# Fitting a minibinder to an ascorbate-specific EIIA protein

This site on the ascorbate-specific PTS system EIIA component from Bacillota posed a mixed chemical problem. A greasy patch of leucine, isoleucine and alanine lay beside histidines, an arginine and several acidic residues. A binder had to cover the hydrocarbon while leaving the polar groups either paired or in water.

Target sequence: MSDLIKKELIRIEDHANDWKDAIRIAAKSLLDNGYINEQYVEDMIKSVEDAGPYIVLAPNIAVPHARPNGNVDKMAISLTKLNEAVNFRNEEEDEDNWVRILFCLAAVDSSSHIVALQQLAVLLDSDEITDELINAKTEDEMLDIINKKLEEGNDD

Starting minibinder, 67 residues: QRSSRRDRIAEALKALIKFEEAYKEVKEKGLSLDEFKEILKALAKQNPKFAKVLKRYASYLLKSVEQ

Folding the sequences together gives this model.
Amino acid sequence: MSDLIKKELIRIEDHANDWKDAIRIAAKSLLDNGYINEQYVEDMIKSVEDAGPYIVLAPNIAVPHARPNGNVDKMAISLTKLNEAVNFRNEEEDEDNWVRILFCLAAVDSSSHIVALQQLAVLLDSDEITDELINAKTEDEMLDIINKKLEEGNDD
Amino acid sequence: QRSSRRDRIAEALKALIKFEEAYKEVKEKGLSLDEFKEILKALAKQNPKFAKVLKRYASYLLKSVEQ
Repeated sequence: MSDLIKKELIRIEDHANDWKDAIRIAAKSLLDNGYINEQYVEDMIKSVEDAGPYIVLAPNIAVPHARPNGNVDKMAISLTKLNEAVNFRNEEEDEDNWVRILFCLAAVDSSSHIVALQQLAVLLDSDEITDELINAKTEDEMLDIINKKLEEGNDD
Repeated sequence: QRSSRRDRIAEALKALIKFEEAYKEVKEKGLSLDEFKEILKALAKQNPKFAKVLKRYASYLLKSVEQ
């Protein structure tokens, strides 16, 4: 079984200048490794500009993604931790949405998109996983955390 | 009691997955926009804390379909 999130797609960064920069940071590993093109990054930013921060699913967790439109070469998920939280502010609701963990999804079609979300649901079905990822010091630690949780989910 | 972070994430992902499944059926099986809107209403009732987020996302997607 291949890893859900490959090591080269896991990055720890100190901060992002704003939420757009956070999306660009989260997409960088996918760009560098040939999973997406620049237009996909712009599509993700535009979706948040137009729809608001729908990608913030809960405190500390965002899942940047865009609709498939020929800008994804193959399915992948990147994982980015920001040592300093970034605000995906919802101006319409006057709400702050502080994010430290970003799972950026790249899917080639609607079916792959749903599968990626389902796999994240398995991974994040844990009381501890978000805090473990926030407290990790290295990308190798983050990879170990993810792989351990997926092994536990498969066994049950 | 207050919701745990795990519970909030699980509820949000479940709602988003059901939303994406419904949108896929609209695109592939030709469900009407009225039927899609009824599915959205049901999803919003199942996850009221996520309801505003799903409403905005649906509005964004519906604008894309109209073009």

All structures and binding outcomes here came from computation, not from measurement. Each round edited the binder's best version so far, called the baseline, and was compared with it.

## Round 1

Arginine 5 to histidine, arginine 6 to glutamate, arginine 8 to leucine and glutamate 20 to isoleucine gave a large predicted loss. The binder's Arg5, Arg6 and Glu20 had formed salt bridges with target Asp131, Asp125 and Arg67, respectively. The variant could not be placed reliably, plausibly because all those charge pairs were gone.

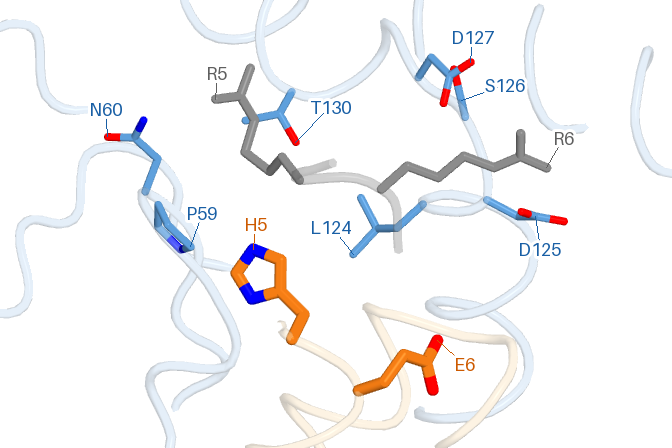
Arginine 6 to glutamate and arginine 5 to histidine, overlaid on the baseline pose, with old side chains gray, new ones orange and target residues, including Asp125 and Thr130, blue. The close-ups each come from a single predicted structure, whose polar contacts are dashed; the text follows the consensus of the predictions, so the two can differ.

## Round 2

With tyrosine 57 to phenylalanine, computed binding went down sharply. Tyr57, in the binder's third helix, had rested against target Tyr54. Phenylalanine kept the ring yet yielded no dependable complex, suggesting a role for the hydroxyl that this packing alone did not explain.

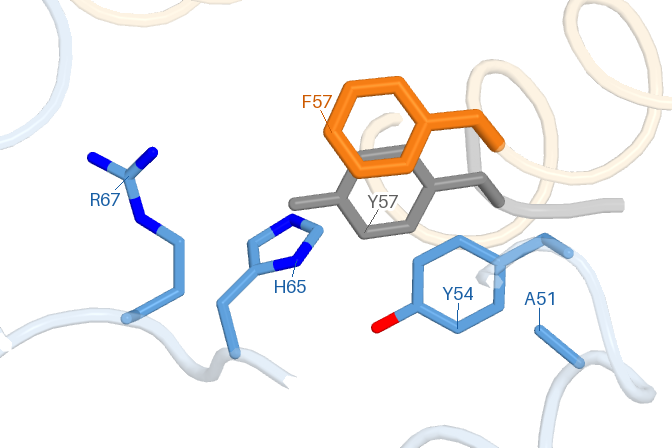
Tyrosine 57 to phenylalanine, beside target Tyr54 and His65.

## Round 3

Glutamate 20 to serine made predicted affinity much lower. From the first helix, Glu20 had paired with target Arg67 and touched His113 and Ile114. Serine, short and neutral, probably could not replace that reach or charge, and the binding mode became uncertain.

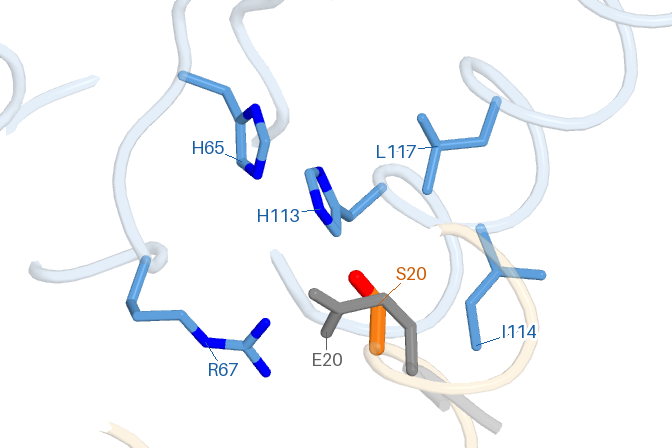
Glutamate 20 to serine, overlaid on the baseline pose near target Arg67 and His113.

## Round 4

The lysine 24 to threonine variant was expected to be a far weaker binder. Lys24 had only leaned on target Ser110, which hardly explained why no convincing pose remained. Threonine's branched side chain may have suited the helix poorly.

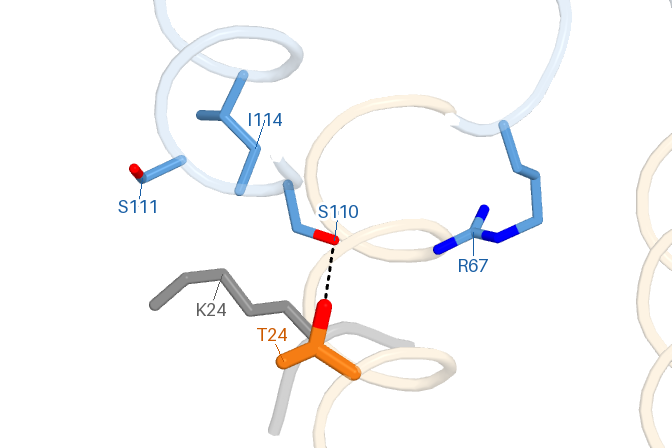
Lysine 24 to threonine, near target Ser110 and Ser111.

## Round 5

Arginine 5 to glycine with arginine 8 to glutamate brought a steep predicted loss. Arg5 had bridged to target Asp131, and Arg8 had touched target Pro59. Docking became unreliable, perhaps because a more negative binder segment faced an acidic edge.

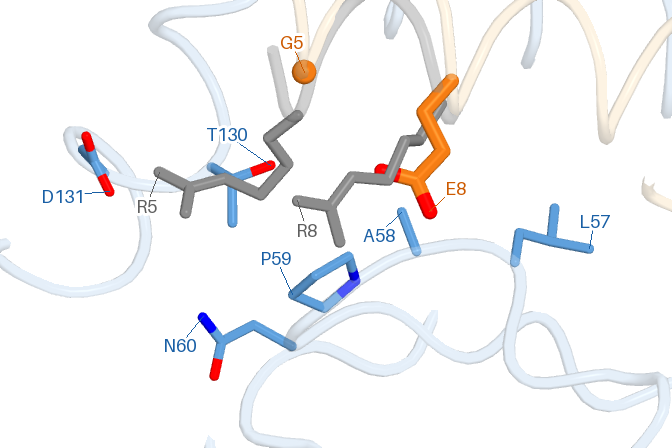
Arginine 5 to glycine and arginine 8 to glutamate, near target Pro59 and Asp131.

## Round 6

After leucine 13 to phenylalanine and glutamate 20 to arginine, computed binding fell heavily. Leu13 had nestled among target Leu57, Ala121 and Leu124. Crowding there, or repulsion between the new arginine and target Arg67, could explain the lack of a clear pose.

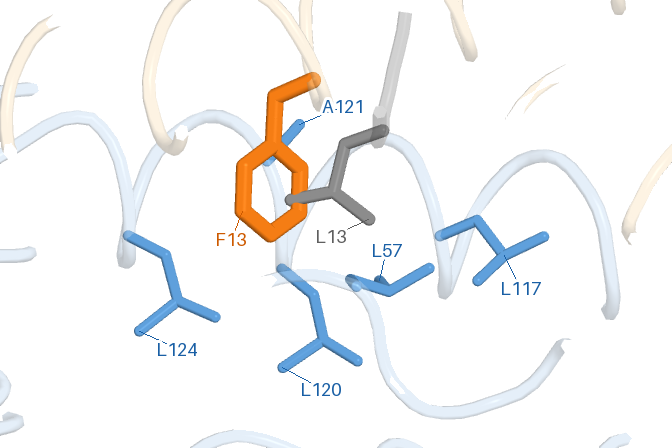
Leucine 13 to phenylalanine, among target Leu57, Ala121 and Leu124.

## Round 7

Arginine 6 to methionine, leucine 16 to histidine, lysine 52 to glutamate and leucine 61 to arginine left predicted affinity far lower, with no trustworthy complex. The edits removed partners for target Asp125 and Glu93, put a polar ring by target Leu117 and brought positive charge toward target Arg67. Any of these could have hurt.

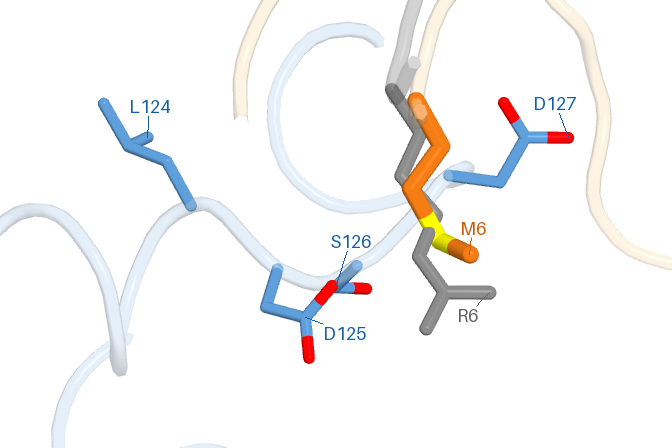
Arginine 6 to methionine, beside target Asp125 and Asp127.

## Round 8

Arginine 6 to tyrosine, phenylalanine 50 to tyrosine, lysine 52 to isoleucine and arginine 56 to methionine produced a large predicted loss. The basic residues had paired with target Asp125, Glu93 and Glu92. Neutral replacements could not keep those bridges, possibly why the pose was unresolved.

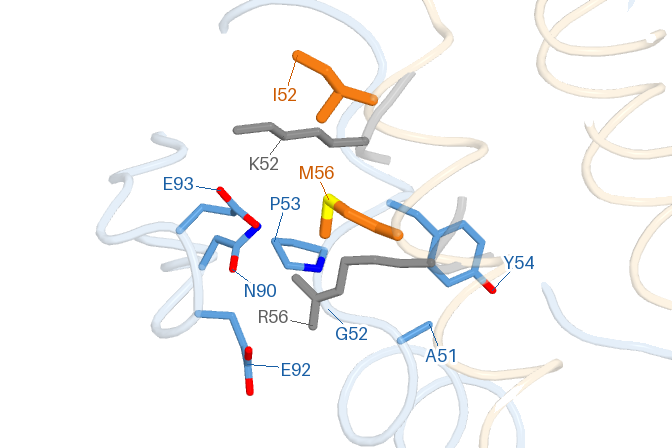
Arginine 56 to methionine and lysine 52 to isoleucine, near target Glu92 and Glu93.

## Round 9

With leucine 13 to glutamine, glutamate 20 to threonine, phenylalanine 50 to tyrosine and tyrosine 57 to glutamate, the design was expected to be a much weaker binder. No credible pose emerged. Likely costs included polar groups facing target Leu57 and Tyr54, and the lost bridge to target Arg67.

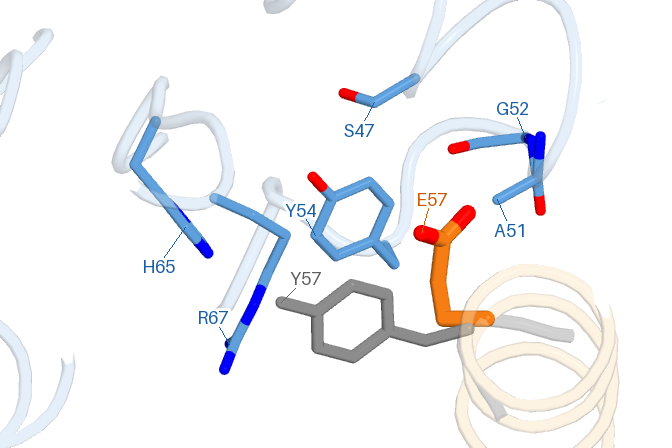
Tyrosine 57 to glutamate, overlaid on the baseline pose near target Tyr54 and His65.

## Round 10

Serine 64 to asparagine gave a predicted gain and became the baseline. Ser64 had lacked a steady partner, whereas the longer Asn64 reached target Arg67, which probably helped. Elsewhere, binder Arg56 picked up target Pro53, while binder Arg6 lost its bridge to Asp125.

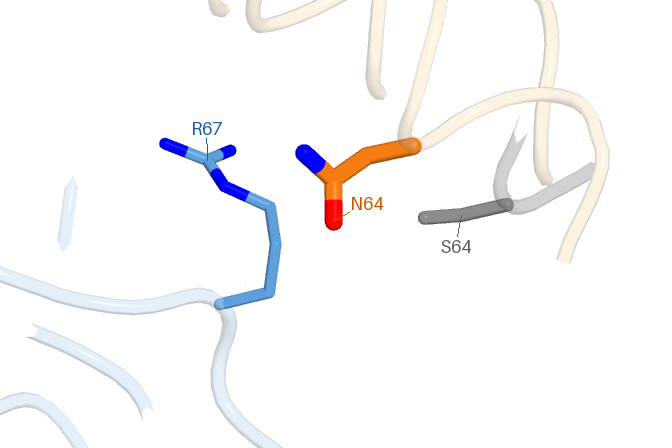
Serine 64 to asparagine, beside target Arg67.

## Round 11

Arginine 8 to glutamate, alanine 10 to tyrosine, phenylalanine 50 to methionine and arginine 56 to asparagine sent computed binding far down. Tyr10 lost alanine's contact with target Asp125, and Asn56 traded packing on target Pro53 and Tyr54 for a hydrogen bond to Glu92. The binder shifted and its Leu16 and Val53 left target Leu57, suggesting poorer coverage of the greasy patch.

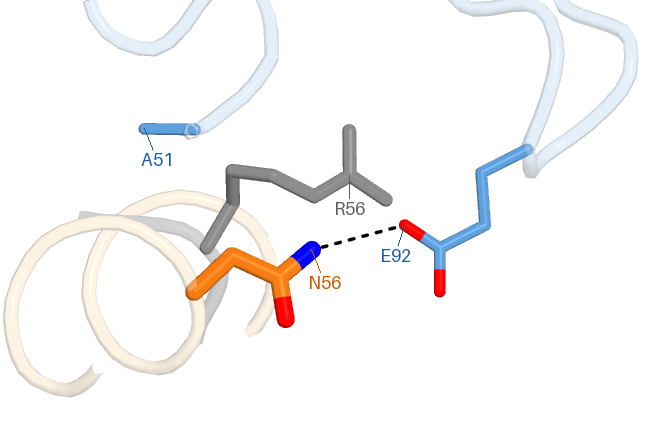
Arginine 56 to asparagine near target Ala51 and Glu92, with the old binder overlaid on the new pose.

## Round 12

Leucine 13 to tryptophan plus arginine 56 to leucine lowered predicted affinity greatly and left the pose undetermined. Leu13 had been surrounded by target Leu57, Leu120, Ala121 and Leu124, where tryptophan may not have fitted. Losing Arg56 from target Pro53 and Tyr54 could also have contributed.

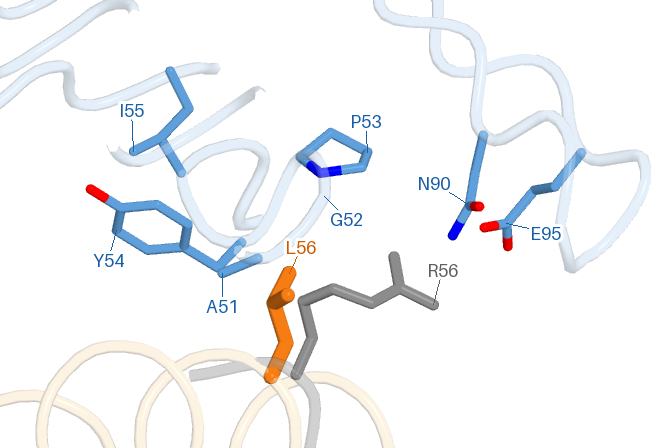
Arginine 56 to leucine, overlaid on the baseline pose near target Pro53 and Tyr54.

## Round 13

Asparagine 64 to tyrosine caused a large predicted loss. The ring lay against target Ala66 and Arg67, with a hydrogen bond to the latter's backbone. However, the binder moved, separating its Leu16 from target Leu57 and its Lys52 from target Glu95. Accommodating the bulk apparently cost more than the local contacts returned.

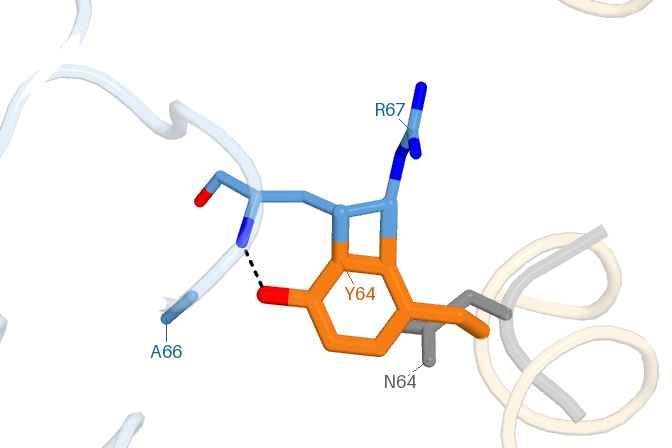
Asparagine 64 to tyrosine, beside target Ala66 and Arg67.

## Round 14

Isoleucine 17 to threonine with valine 53 to tyrosine left computed binding about level, so the baseline stayed. Tyr53 spread beyond target Leu57 onto Val56, Ala58 and Pro59, while Thr17 kept target Gln118 but lost Leu117. These effects may have cancelled.

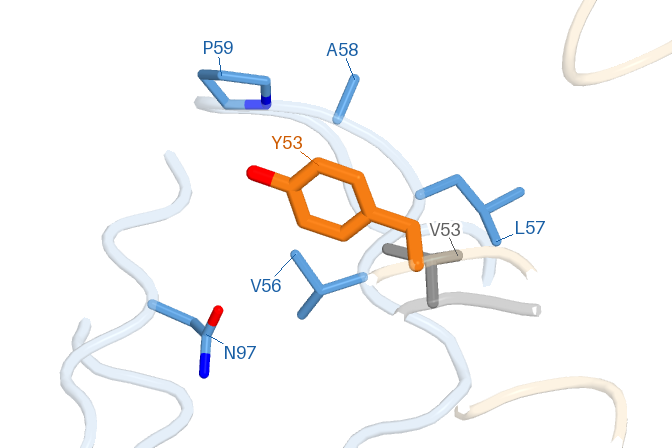
Valine 53 to tyrosine, along target Val56 through Pro59.

## Round 15

Glutamate 21 to proline and tyrosine 60 to phenylalanine were expected to make a far weaker binder, and no reliable placement emerged. Glu21 had touched target Ile114, and Tyr60 had hydrogen-bonded to target Arg67. Proline may have distorted the helix, or the missing hydroxyl may have mattered.

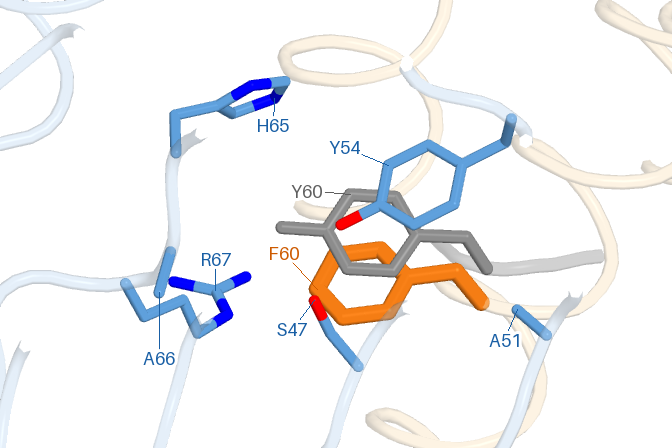
Tyrosine 60 to phenylalanine, near target Tyr54, His65 and Arg67.

## Round 16

With alanine 10 to serine and isoleucine 17 to valine, predicted affinity was higher, and both edits were carried forward. Ser10 added a hydrogen bond to target Asp125 and packing on Ala121. Val17 stayed hydrophobic and kept target Leu117 and Gln118. The new bond was a plausible cause, though neither edit was tried alone.

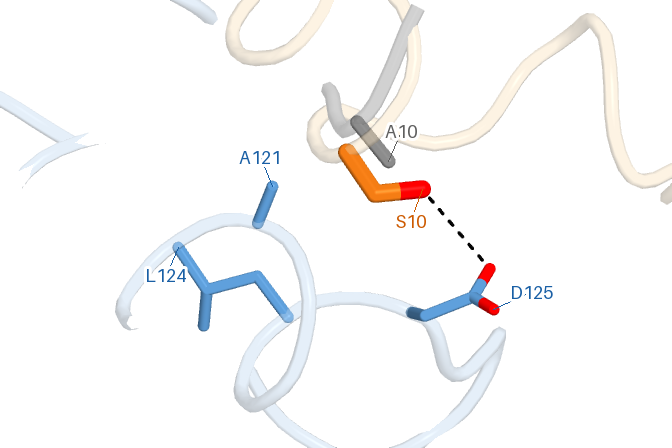
Alanine 10 to serine, beside target Ala121 and Asp125.

## Round 17

Arginine 6 to leucine, aspartate 7 to serine, lysine 14 to arginine and lysine 63 to isoleucine raised computed binding, and all entered the baseline. Positions 6 and 7 had lacked steady partners. Now Leu6 touched target Asp125, and Ser7 hydrogen-bonded to the backbone of target Leu124 and, through its own backbone, to that of Asp125.

Arg14 settled against target Ala121, and Ile63 against target Asp50 and Ala51, which the lysines had only grazed. Removing Asp7 may also have eased repulsion at the acidic edge, but the contributions could not be separated.

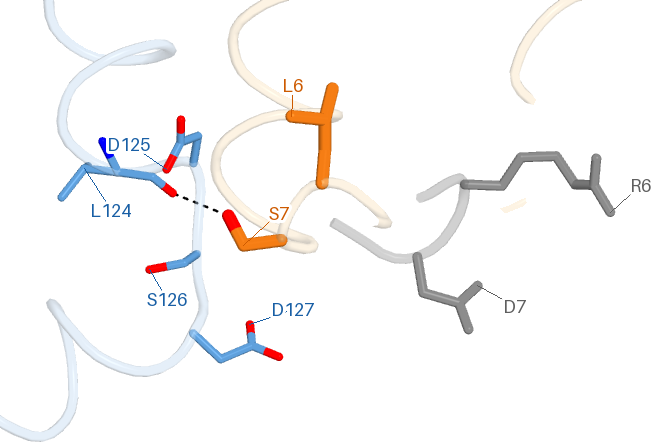
Aspartate 7 to serine and arginine 6 to leucine along target Leu124 through Asp127, with the old binder overlaid on the new pose.

## Round 18

Isoleucine 9 to tyrosine and leucine 61 to phenylalanine resulted in a large predicted loss and were dropped. Tyr9 reached target Pro59 and Thr130 but gave up Leu57. Binder Phe61 pressed on target Arg67, while binder Tyr60 lost its hydrogen bond to that residue. The larger rings seemingly displaced more useful contacts.

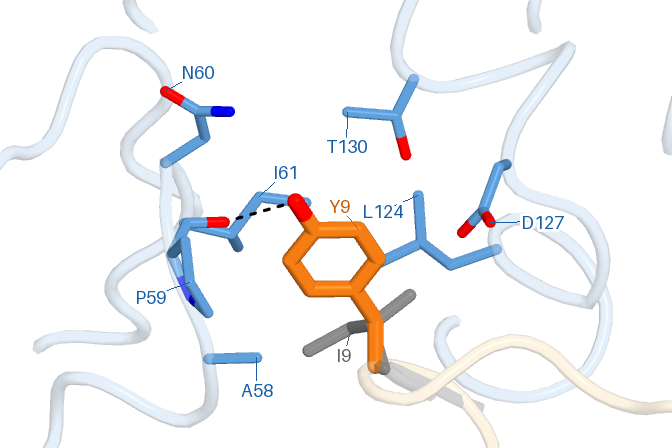
Isoleucine 9 to tyrosine, among target Pro59, Ile61 and Leu124.

## What this target wants from a binder

The best design came from round 17 and also carried the edits of rounds 10 and 16. Its interface was modelled with confidence, and its predicted affinity was far higher than the starting design's.

Final sequence: QRSSRLSRISEALRALVKFEEAYKEVKEKGLSLDEFKEILKALAKQNPKFAKVLKRYASYLLINVEQ

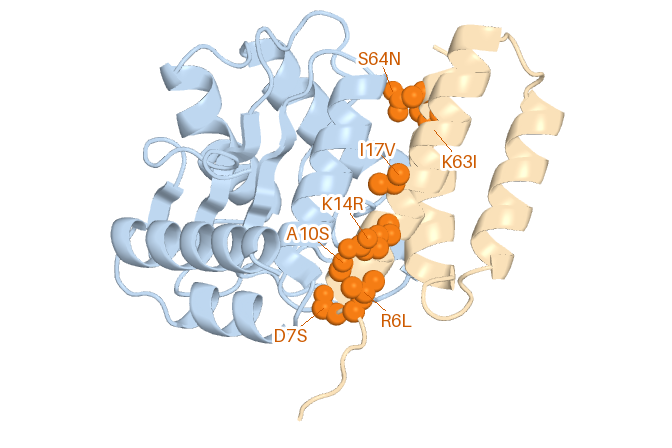
The whole final complex, with the target pale blue, the binder pale orange and side chains that differ from the start as orange spheres.

The predictions favored aliphatic side chains at binder positions 9, 13, 16 and 17, covering the patch around target Leu57, Leu117 and Leu124. Beside it, they favored binder Glu20 paired with target Arg67, and binder Lys24 near target Ser110. On the third helix, Tyr57 ended up hydrogen-bonded to target His65, a possible reason phenylalanine fared poorly, while Tyr60 and the medium-sized Asn64 met target Arg67. Along the target's Ala121 to Asp127 stretch, the favored design used small hydrogen-bonding serines at binder positions 7 and 10.

Single edits supported the choices at binder positions 20, 24, 57 and 64, whereas the rest relied on combined edits and contacts. The predictions argued against removing Glu20's charge or the tyrosine hydroxyls, putting proline in the first helix, and placing bulky rings at positions 9, 10, 13, 61 or 64. Added local contacts did not ensure a predicted gain when established ones were disturbed.